The target is the SSB domain of single-stranded DNA-binding protein from Xylella fastidiosa.

Target sequence: INKVILVGNLGNDPDIKYTQGGMTITTISLATTSVRKDKDGNTQERTEWHRVKFFGKLGEIAGEYLRKGSQCYIEGSIRYDKFTGQDGQERYVTEIVADEMQMLG

Starting binder sequence: GLNVYLIPKEGGGPSPRTIMNALEEVGDAAKEVLGDDFKDRHFAFTFAADTKYFVANVRGVSAERARQIAARVREIRSDDLASFNLRFEVVQ

Here is the predicted structure of the unmutated complex.
Amino acid sequence: INKVILVGNLGNDPDIKYTQGGMTITTISLATTSVRKDKDGNTQERTEWHRVKFFGKLGEIAGEYLRKGSQCYIEGSIRYDKFTGQDGQERYVTEIVADEMQMLG
Amino acid sequence: GLNVYLIPKEGGGPSPRTIMNALEEVGDAAKEVLGDDFKDRHFAFTFAADTKYFVANVRGVSAERARQIAARVREIRSDDLASFNLRFEVVQ
């Protein structure tokens, strides 16, 4: 099973790109914040940033209708990839490929 | 609450604009029925990459208001909604 479930807010407007065949690829940066208490009872908040990709029709909808600050629910799968940057260095990226989105609020 | 399922009539599927316009028309019907009682946080749109339908979710309404909204949606005549078969689910 490879399942990721996120509820969070966009940090920036979506980034919209297209394949050579014209399929839409929309990428967002989604923030989730968890809250827990440490051993002294103090509240600790931790924000994690997720790179989420939407493909095809879902990508078109996400790209056109999500904006910085938009709250959404994401269900998808995690992917690991690597690429070579302009400086010749290998870079590793973790991405969530969305299977479902709910626009909240 | 109420879920309104928009099921495309044809295999090619409607454009994103058609989908969003249709979902928004359902939302407008809900706001019309509820007036000042409806808040945007009680309304959501669900999109799935691997499903053949889209959902307008109207949350936090009684079953009676849900039925009133469904009745209002059935009265809408638009080209966008005409692209879909509609299924209504009243939820608690």
């Amino acid at each position: 099973i490879n399942k990721v479930i996120l509820v969070g807010n966009l940090g920036n407007d979506p980034d919209i790109k297209y394949t050579q065949g014209g399929m839409t690829i929309t990428t967002i940066s989604l923030a989730t914040t968890s809250v827990r208490k440490d051993k002294d009872g103090n509240t600790q908040e931790r924000t994690e940033w997720h790179r989420v990709k939407f493909f095809g029709k879902l990508g078109e909808i996400a790209g056109e209708y999500l904006r910085k600050g938009s709250q959404c629910y994401i269900e998808g799968s995690i992917r690991y990839d690597k690429f070579t940057g302009q400086d010749g260095q290998e870079r590793y990226v973790t991405e969530i490929v969305a299977d479902e989105m709910q626009m909240l609020g | 609450g109420l879920n309104v399922y928009l099921i495309p009539k044809e295999g090619g599927g409607p454009s994103p604009r058609t989908i969003m316009n249709a979902l928004e028309e359902v939302g407008d019907a809900a706001k019309e029925v509820l007036g000042d009682d409806f808040k945007d946080r009680h309304f959501a749109f669900t999109f799935a990459a691997d499903t053949k339908y889209f959902v307008a979710n109207v949350r936090g309404v009684s079953a009676e208001r849900a039925r009133q909204i469904a009745a209002r949606v059935r009265e809408i005549r638009s080209d966008d909604l005409a692209s879909f078969n509609l299924r209504f689910e009243v939820v608690q």

Every structure and effect described here is a computed prediction, unconfirmed by experiment.

## Step 1: G12M

Q: Is the predicted effect of G12M on affinity enhancing, neutral or detrimental?

A: Neutral. Gly12, in a binder loop, only grazes the target's Lys57, and methionine finds no lasting partner. A hydrophobic side chain probably offers little unless it can be buried. The starting design remains the parent sequence.

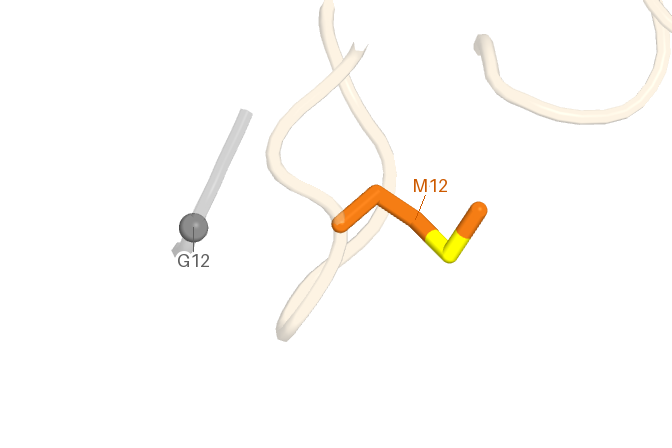
G12M, with the old binder laid onto the new pose, the old residue gray and the new orange; target residues, blue in close-ups, are too distant to appear here. Throughout, dashed lines are the polar contacts of just the one model drawn; the text follows the consensus of the predictions, so the two can differ.

## Step 2: G13D

Q: Is the G13D variant predicted to gain or lose affinity compared with the parent sequence?

A: It gains a great deal of predicted affinity. The binder's loop residue Gly13 hardly reaches the target's Lys57, whereas aspartate forms a salt bridge with it. Pairing these opposite charges likely explains the gain, even though binder Thr46 loses its hydrogen bond to target Gln102. G13D joins the parent sequence.

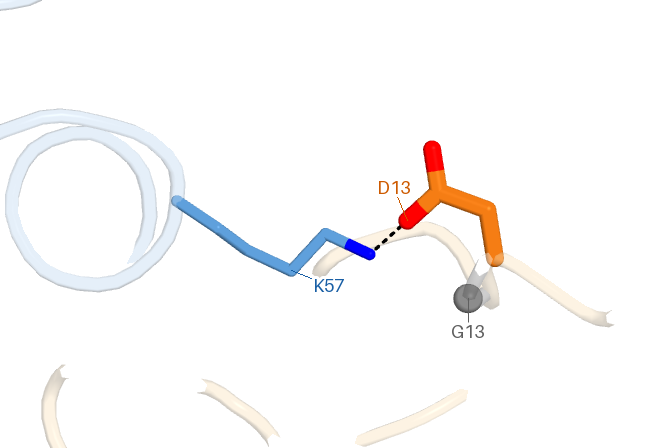
G13D beside the target's Lys57.

## Step 3: I19V

Q: Which tag fits the prediction for I19V: better, worse or tie?

A: Worse. Ile19, in the binder's first helix, lightly touches the target's Lys57 and Ile61. Valine, one carbon smaller, keeps only the touch on Ile61, suggesting that reach toward the target helix matters. Isoleucine stays.

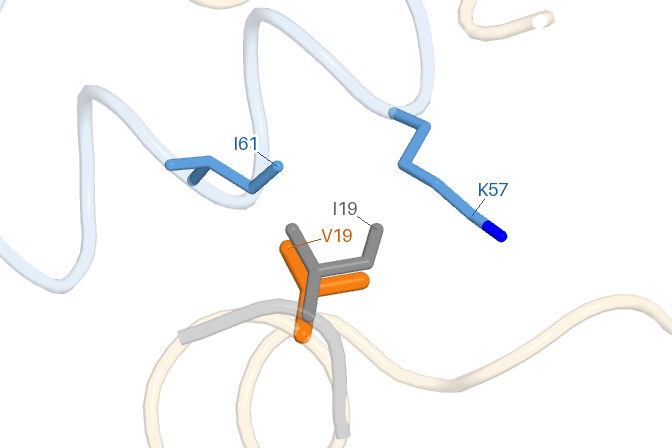
I19V with the target's Lys57 and Ile61.

## Step 4: F45I

Q: Does F45I improve the modelled fit at the interface?

A: No, predicted binding worsens sharply. Position 45, in the binder's second strand, keeps its backbone hydrogen bond with target Met103, and binder Thr46 regains its bond to target Gln102. These contacts do not explain the loss, though isoleucine's branch close to the backbone may fit poorly. The mutation is dropped.

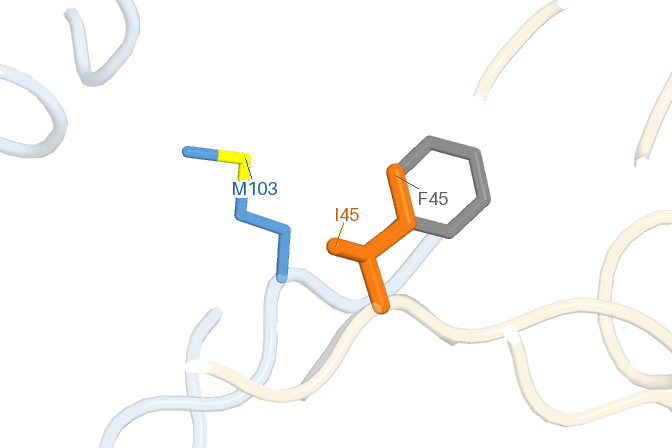
F45I beside the target's Met103.

## Step 5: D13W+P16F

Q: Does D13W+P16F improve predicted binding to the target?

A: No, it makes predicted binding far worse. In the parent sequence, Asp13 pairs with target Lys57, while Pro16 in the first helix rests against target Glu60 and Ile61. The variant cannot be placed reliably on the target, so its contacts are unknown. Lost charge and added aromatic bulk could both contribute, and neither mutation is kept.

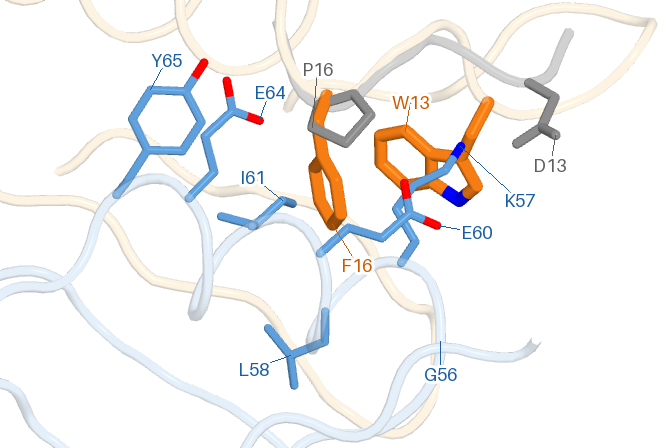
D13W+P16F laid onto the earlier design's pose, with target residues including Lys57, Glu60 and Ile61.

## Step 6: A44S

Q: How would you classify the expected effect of A44S on affinity: enhancing, neutral or detrimental?

A: Neutral. Ala44, in the binder's second strand, skims the target's Gln102, Met103 and Leu104. Serine settles against Leu104, but a small polar group presumably gains little from a hydrophobic neighbour. The parent sequence is unchanged.

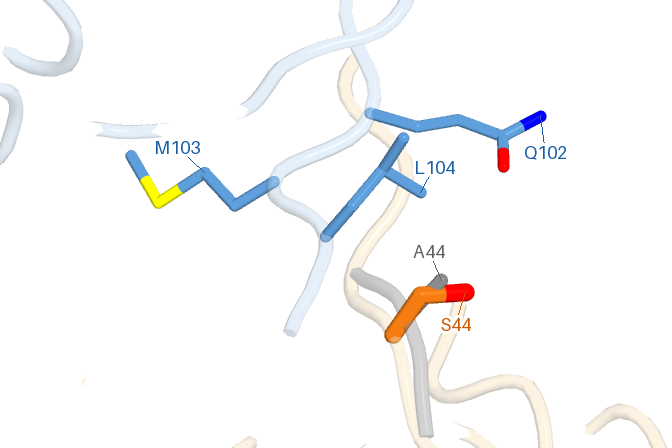
A44S with the target's Gln102, Met103 and Leu104.

## Step 7: R17M

Q: Does the R17M variant gain or lose predicted affinity?

A: Neither; predicted affinity is about the same. Arginine and methionine at this position in the binder's first helix both just brush target Tyr65, so the charge seems dispensable. The hydrogen bond from binder Thr46 to target Gln102 returns without evident benefit. Arg17 stays.

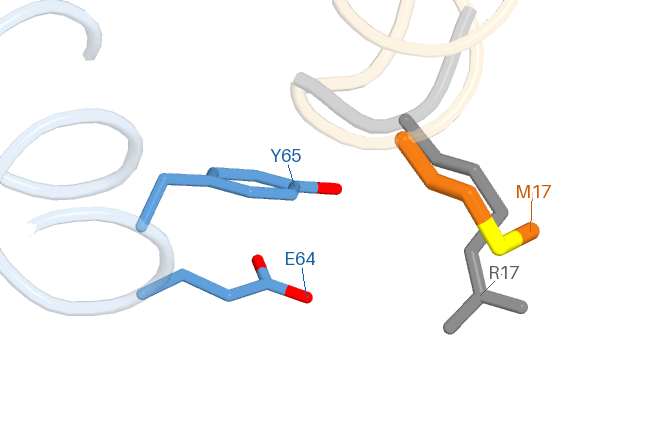
R17M near the target's Glu64 and Tyr65.

## Step 8: A49L

Q: Is A49L predicted to be better, worse or a tie?

A: Worse. The binder's loop residue Ala49 lies against target Asp99 and shares a backbone hydrogen bond with it. Leucine keeps both interactions and reaches target Leu58, while binder Ile19 gains packing against target Lys57. The added contacts leave the loss unexplained, although a larger side chain may crowd the backbone pairing. Alanine stays.

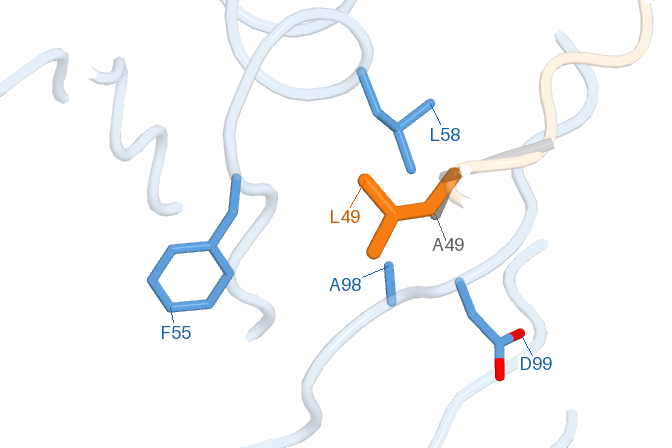
A49L among the target's Phe55, Leu58, Ala98 and Asp99.

## Step 9: P14Q

Q: Does P14Q improve modelled complementarity with the target?

A: No, predicted binding worsens. Glutamine preserves this binder loop position's backbone hydrogen bond to target Lys57, but the neighbouring Asp13 loses its salt bridge. Added contacts from binder Pro16 to target Tyr65 and from binder Thr46 to target Gln102 do not compensate. Proline's rigid ring may hold the loop in shape for the charge pair, and it is retained.

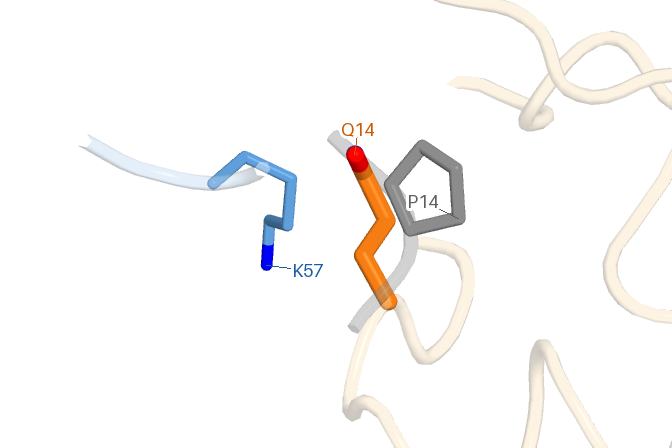
P14Q beside the target's Lys57.

## Step 10: A48R

Q: Is A48R expected to improve binding to the target?

A: Yes, by a large margin. Ala48, in the binder's second strand, makes only glancing contact with target Asp99 and Glu100. Arginine touches these and target Leu58 just as lightly, so the contacts give no clear explanation. Its greater size or its positive charge near two acidic residues might help. A48R joins the parent sequence.

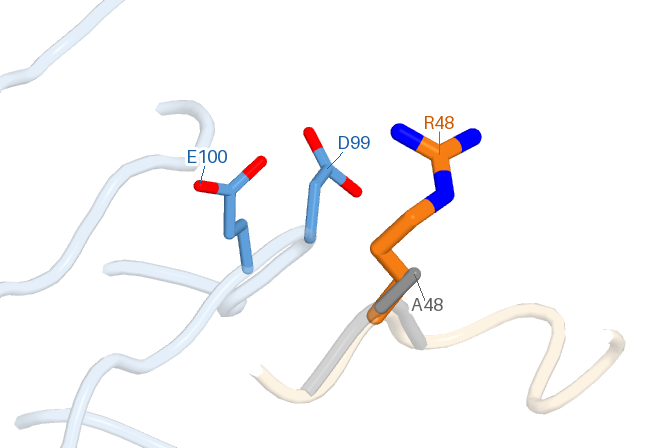
A48R with the target's Asp99 and Glu100.

## Step 11: F45P

Q: Is the computed effect of F45P on affinity enhancing, neutral or detrimental?

A: Strongly detrimental. Proline keeps a backbone hydrogen bond with target Met103 and adds packing against it. Nearby, target Gln102 loses packing from binder Thr46 and a hydrogen bond from binder Arg59, engaging the binder's Ala44 and Asn57 instead. Proline lacks an amide hydrogen and restricts backbone angles, so it may distort the strand. The mutation is dropped.

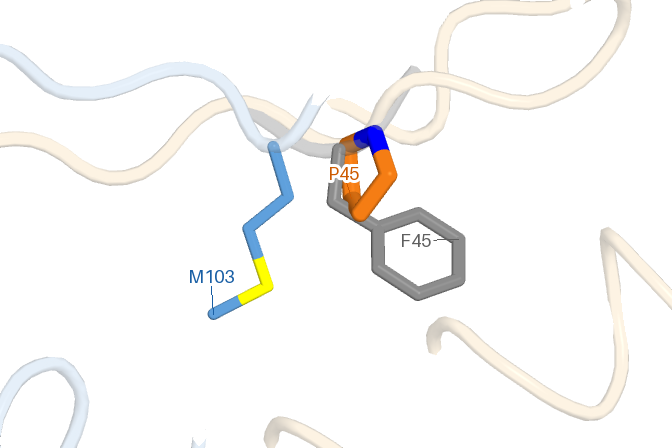
F45P beside the target's Met103.

## Step 12: F47K

Q: Compared with the parent sequence, does F47K gain or lose modelled affinity?

A: It loses a great deal of modelled affinity. Phe47, in the binder's second strand, nestles against the target's Ile61, Met101 and Met103. Lysine retains the backbone bond with Met101 but trades that packing for target Leu58, and neighbouring contacts shift. A charged side chain probably suits this hydrophobic patch poorly. Phenylalanine stays.

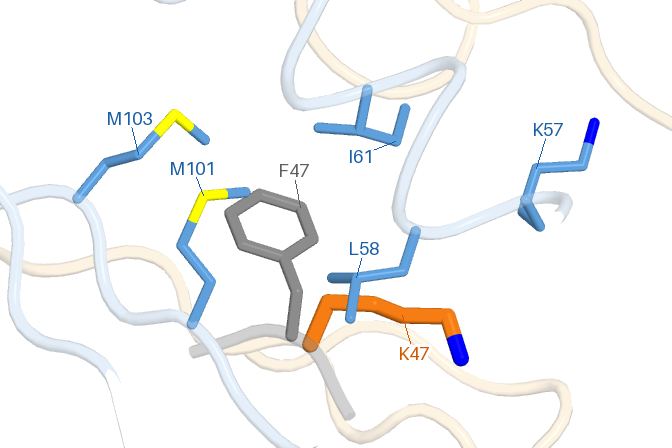
F47K with the target's Lys57, Leu58, Ile61, Met101 and Met103.

## Step 13: F45M+T51S

Q: How would you tag the prediction for F45M+T51S: better, worse or tie?

A: Better. Binder Met45 keeps the backbone bond with target Met103 and adds packing against it. In the binder's loop, Ser51 rests on target Lys57 as threonine does, and binder Ile19 now presses against that lysine too. Unbranched, flexible methionine may fit where isoleucine and proline do not, but the two mutations' contributions cannot be separated. Both join the parent sequence.

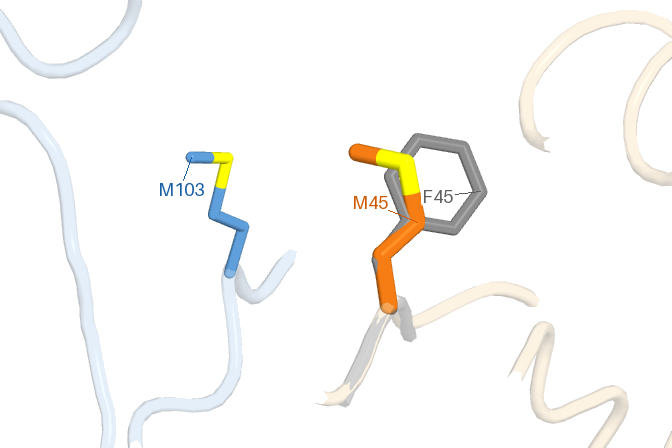
F45M beside the target's Met103.

## Step 14: I19V+F47M

Q: Does I19V+F47M improve complementarity at the predicted interface?

A: No, predicted binding worsens. Binder Val19 gives up packing against target Lys57 and only grazes target Ile61. Binder Met47 keeps phenylalanine's partners and adds target Leu58, while binder Met20 reaches target Ile61. I19V is unfavourable alone in step 3, so it could explain the loss, leaving the effect of F47M uncertain. Neither is kept.

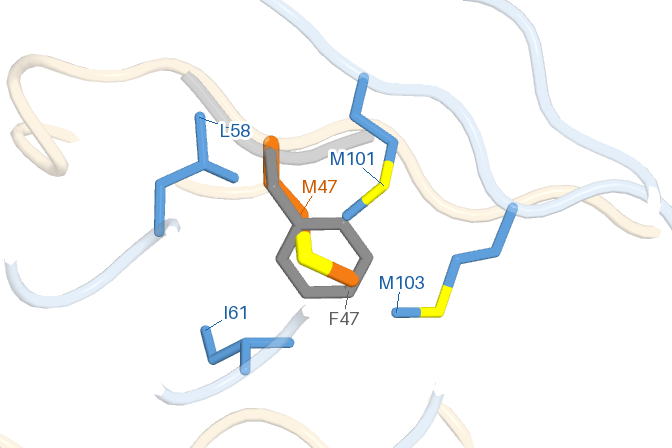
F47M among the target's Leu58, Ile61, Met101 and Met103.

## Step 15: R48Y

Q: Does R48Y improve computed binding to the target?

A: No, it is roughly neutral. Tyrosine lies against target Glu100, replacing arginine's light touches on target Leu58, Asp99 and Glu100. An uncharged residue does about as well, so the advantage over alanine may owe more to size than to charge. Arg48 stays in the parent sequence.

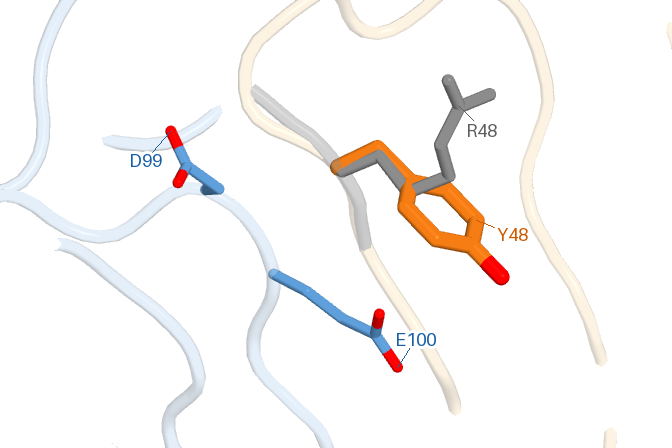
R48Y with the target's Asp99 and Glu100.

## Step 16: I19Y+M20I

Q: Would you class the predicted effect of I19Y+M20I on affinity as enhancing, neutral or detrimental?

A: Strongly detrimental. In the binder's first helix, Tyr19 adds target Ile61 to its contact with Lys57, and Ile20 keeps methionine's partners, target Tyr65 and Met103. Binder Arg17 gains a salt bridge to target Glu64, and binder Phe54 meets target Lys57 and Ile61 as binder Ser51 loses its packing on that lysine. The contacts do not explain so large a loss, though the changed shapes may strain the helix's fit. Neither mutation is kept.

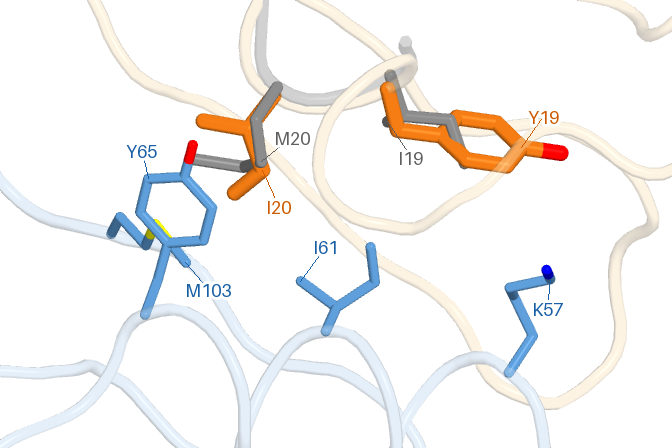
I19Y+M20I with the target's Lys57, Ile61, Tyr65 and Met103.

## Step 17: M20S+A49V

Q: Is M20S+A49V expected to gain or lose affinity relative to the parent sequence?

A: It loses a great deal of predicted affinity. In the parent sequence, Met20 lies against target Tyr65 and Met103, and Ala49 pairs with target Asp99. No dependable bound arrangement emerges for the variant. Serine may give up hydrophobic packing, and valine may crowd position 49, but neither cause is isolated. Both mutations are dropped.

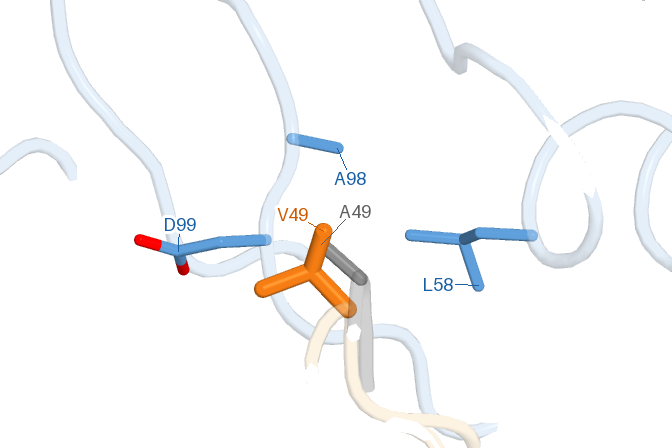
A49V with the target's Leu58, Ala98 and Asp99.

## What this target wants

The best design carries G13D+F45M+A48R+T51S and is predicted to bind far better than the start, with a confidently modelled interface.

Final binder sequence: GLNVYLIPKEGGDPSPRTIMNALEEVGDAAKEVLGDDFKDRHFAMTFRADSKYFVANVRGVSAERARQIAARVREIRSDDLASFNLRFEVVQ

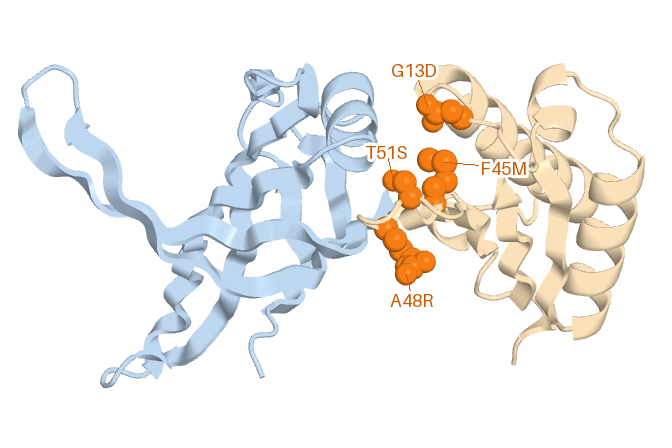
The whole final complex, with the target pale blue, the binder pale orange and the side chains that differ from the start as orange spheres.

The predictions favor a binder whose backbone at positions 45, 47 and 49 pairs with the target's Met103, Met101 and Asp99. Along this stretch of the binder, they favor phenylalanine at 47 to cover the target's hydrophobic patch, a large residue such as arginine or tyrosine at 48, and a small alanine at 49. Methionine at 45 is favored in combination with serine at 51.

Facing the target helix, the predictions favor binder Asp13 for its salt bridge to target Lys57, with proline beside it at 14. The binder's Pro16, Ile19 and Met20 supply nonpolar packing along the target's Lys57, Ile61, Glu64 and Tyr65.

The predictions disfavor isoleucine or proline at binder position 45, lysine at 47, leucine at 49, valine at 19 and glutamine at 14, as well as the pairs D13W+P16F, I19Y+M20I and M20S+A49V. Extra contacts alone are a poor guide: the favored designs keep the charge pair, the strand pairing and the hydrophobic packing together.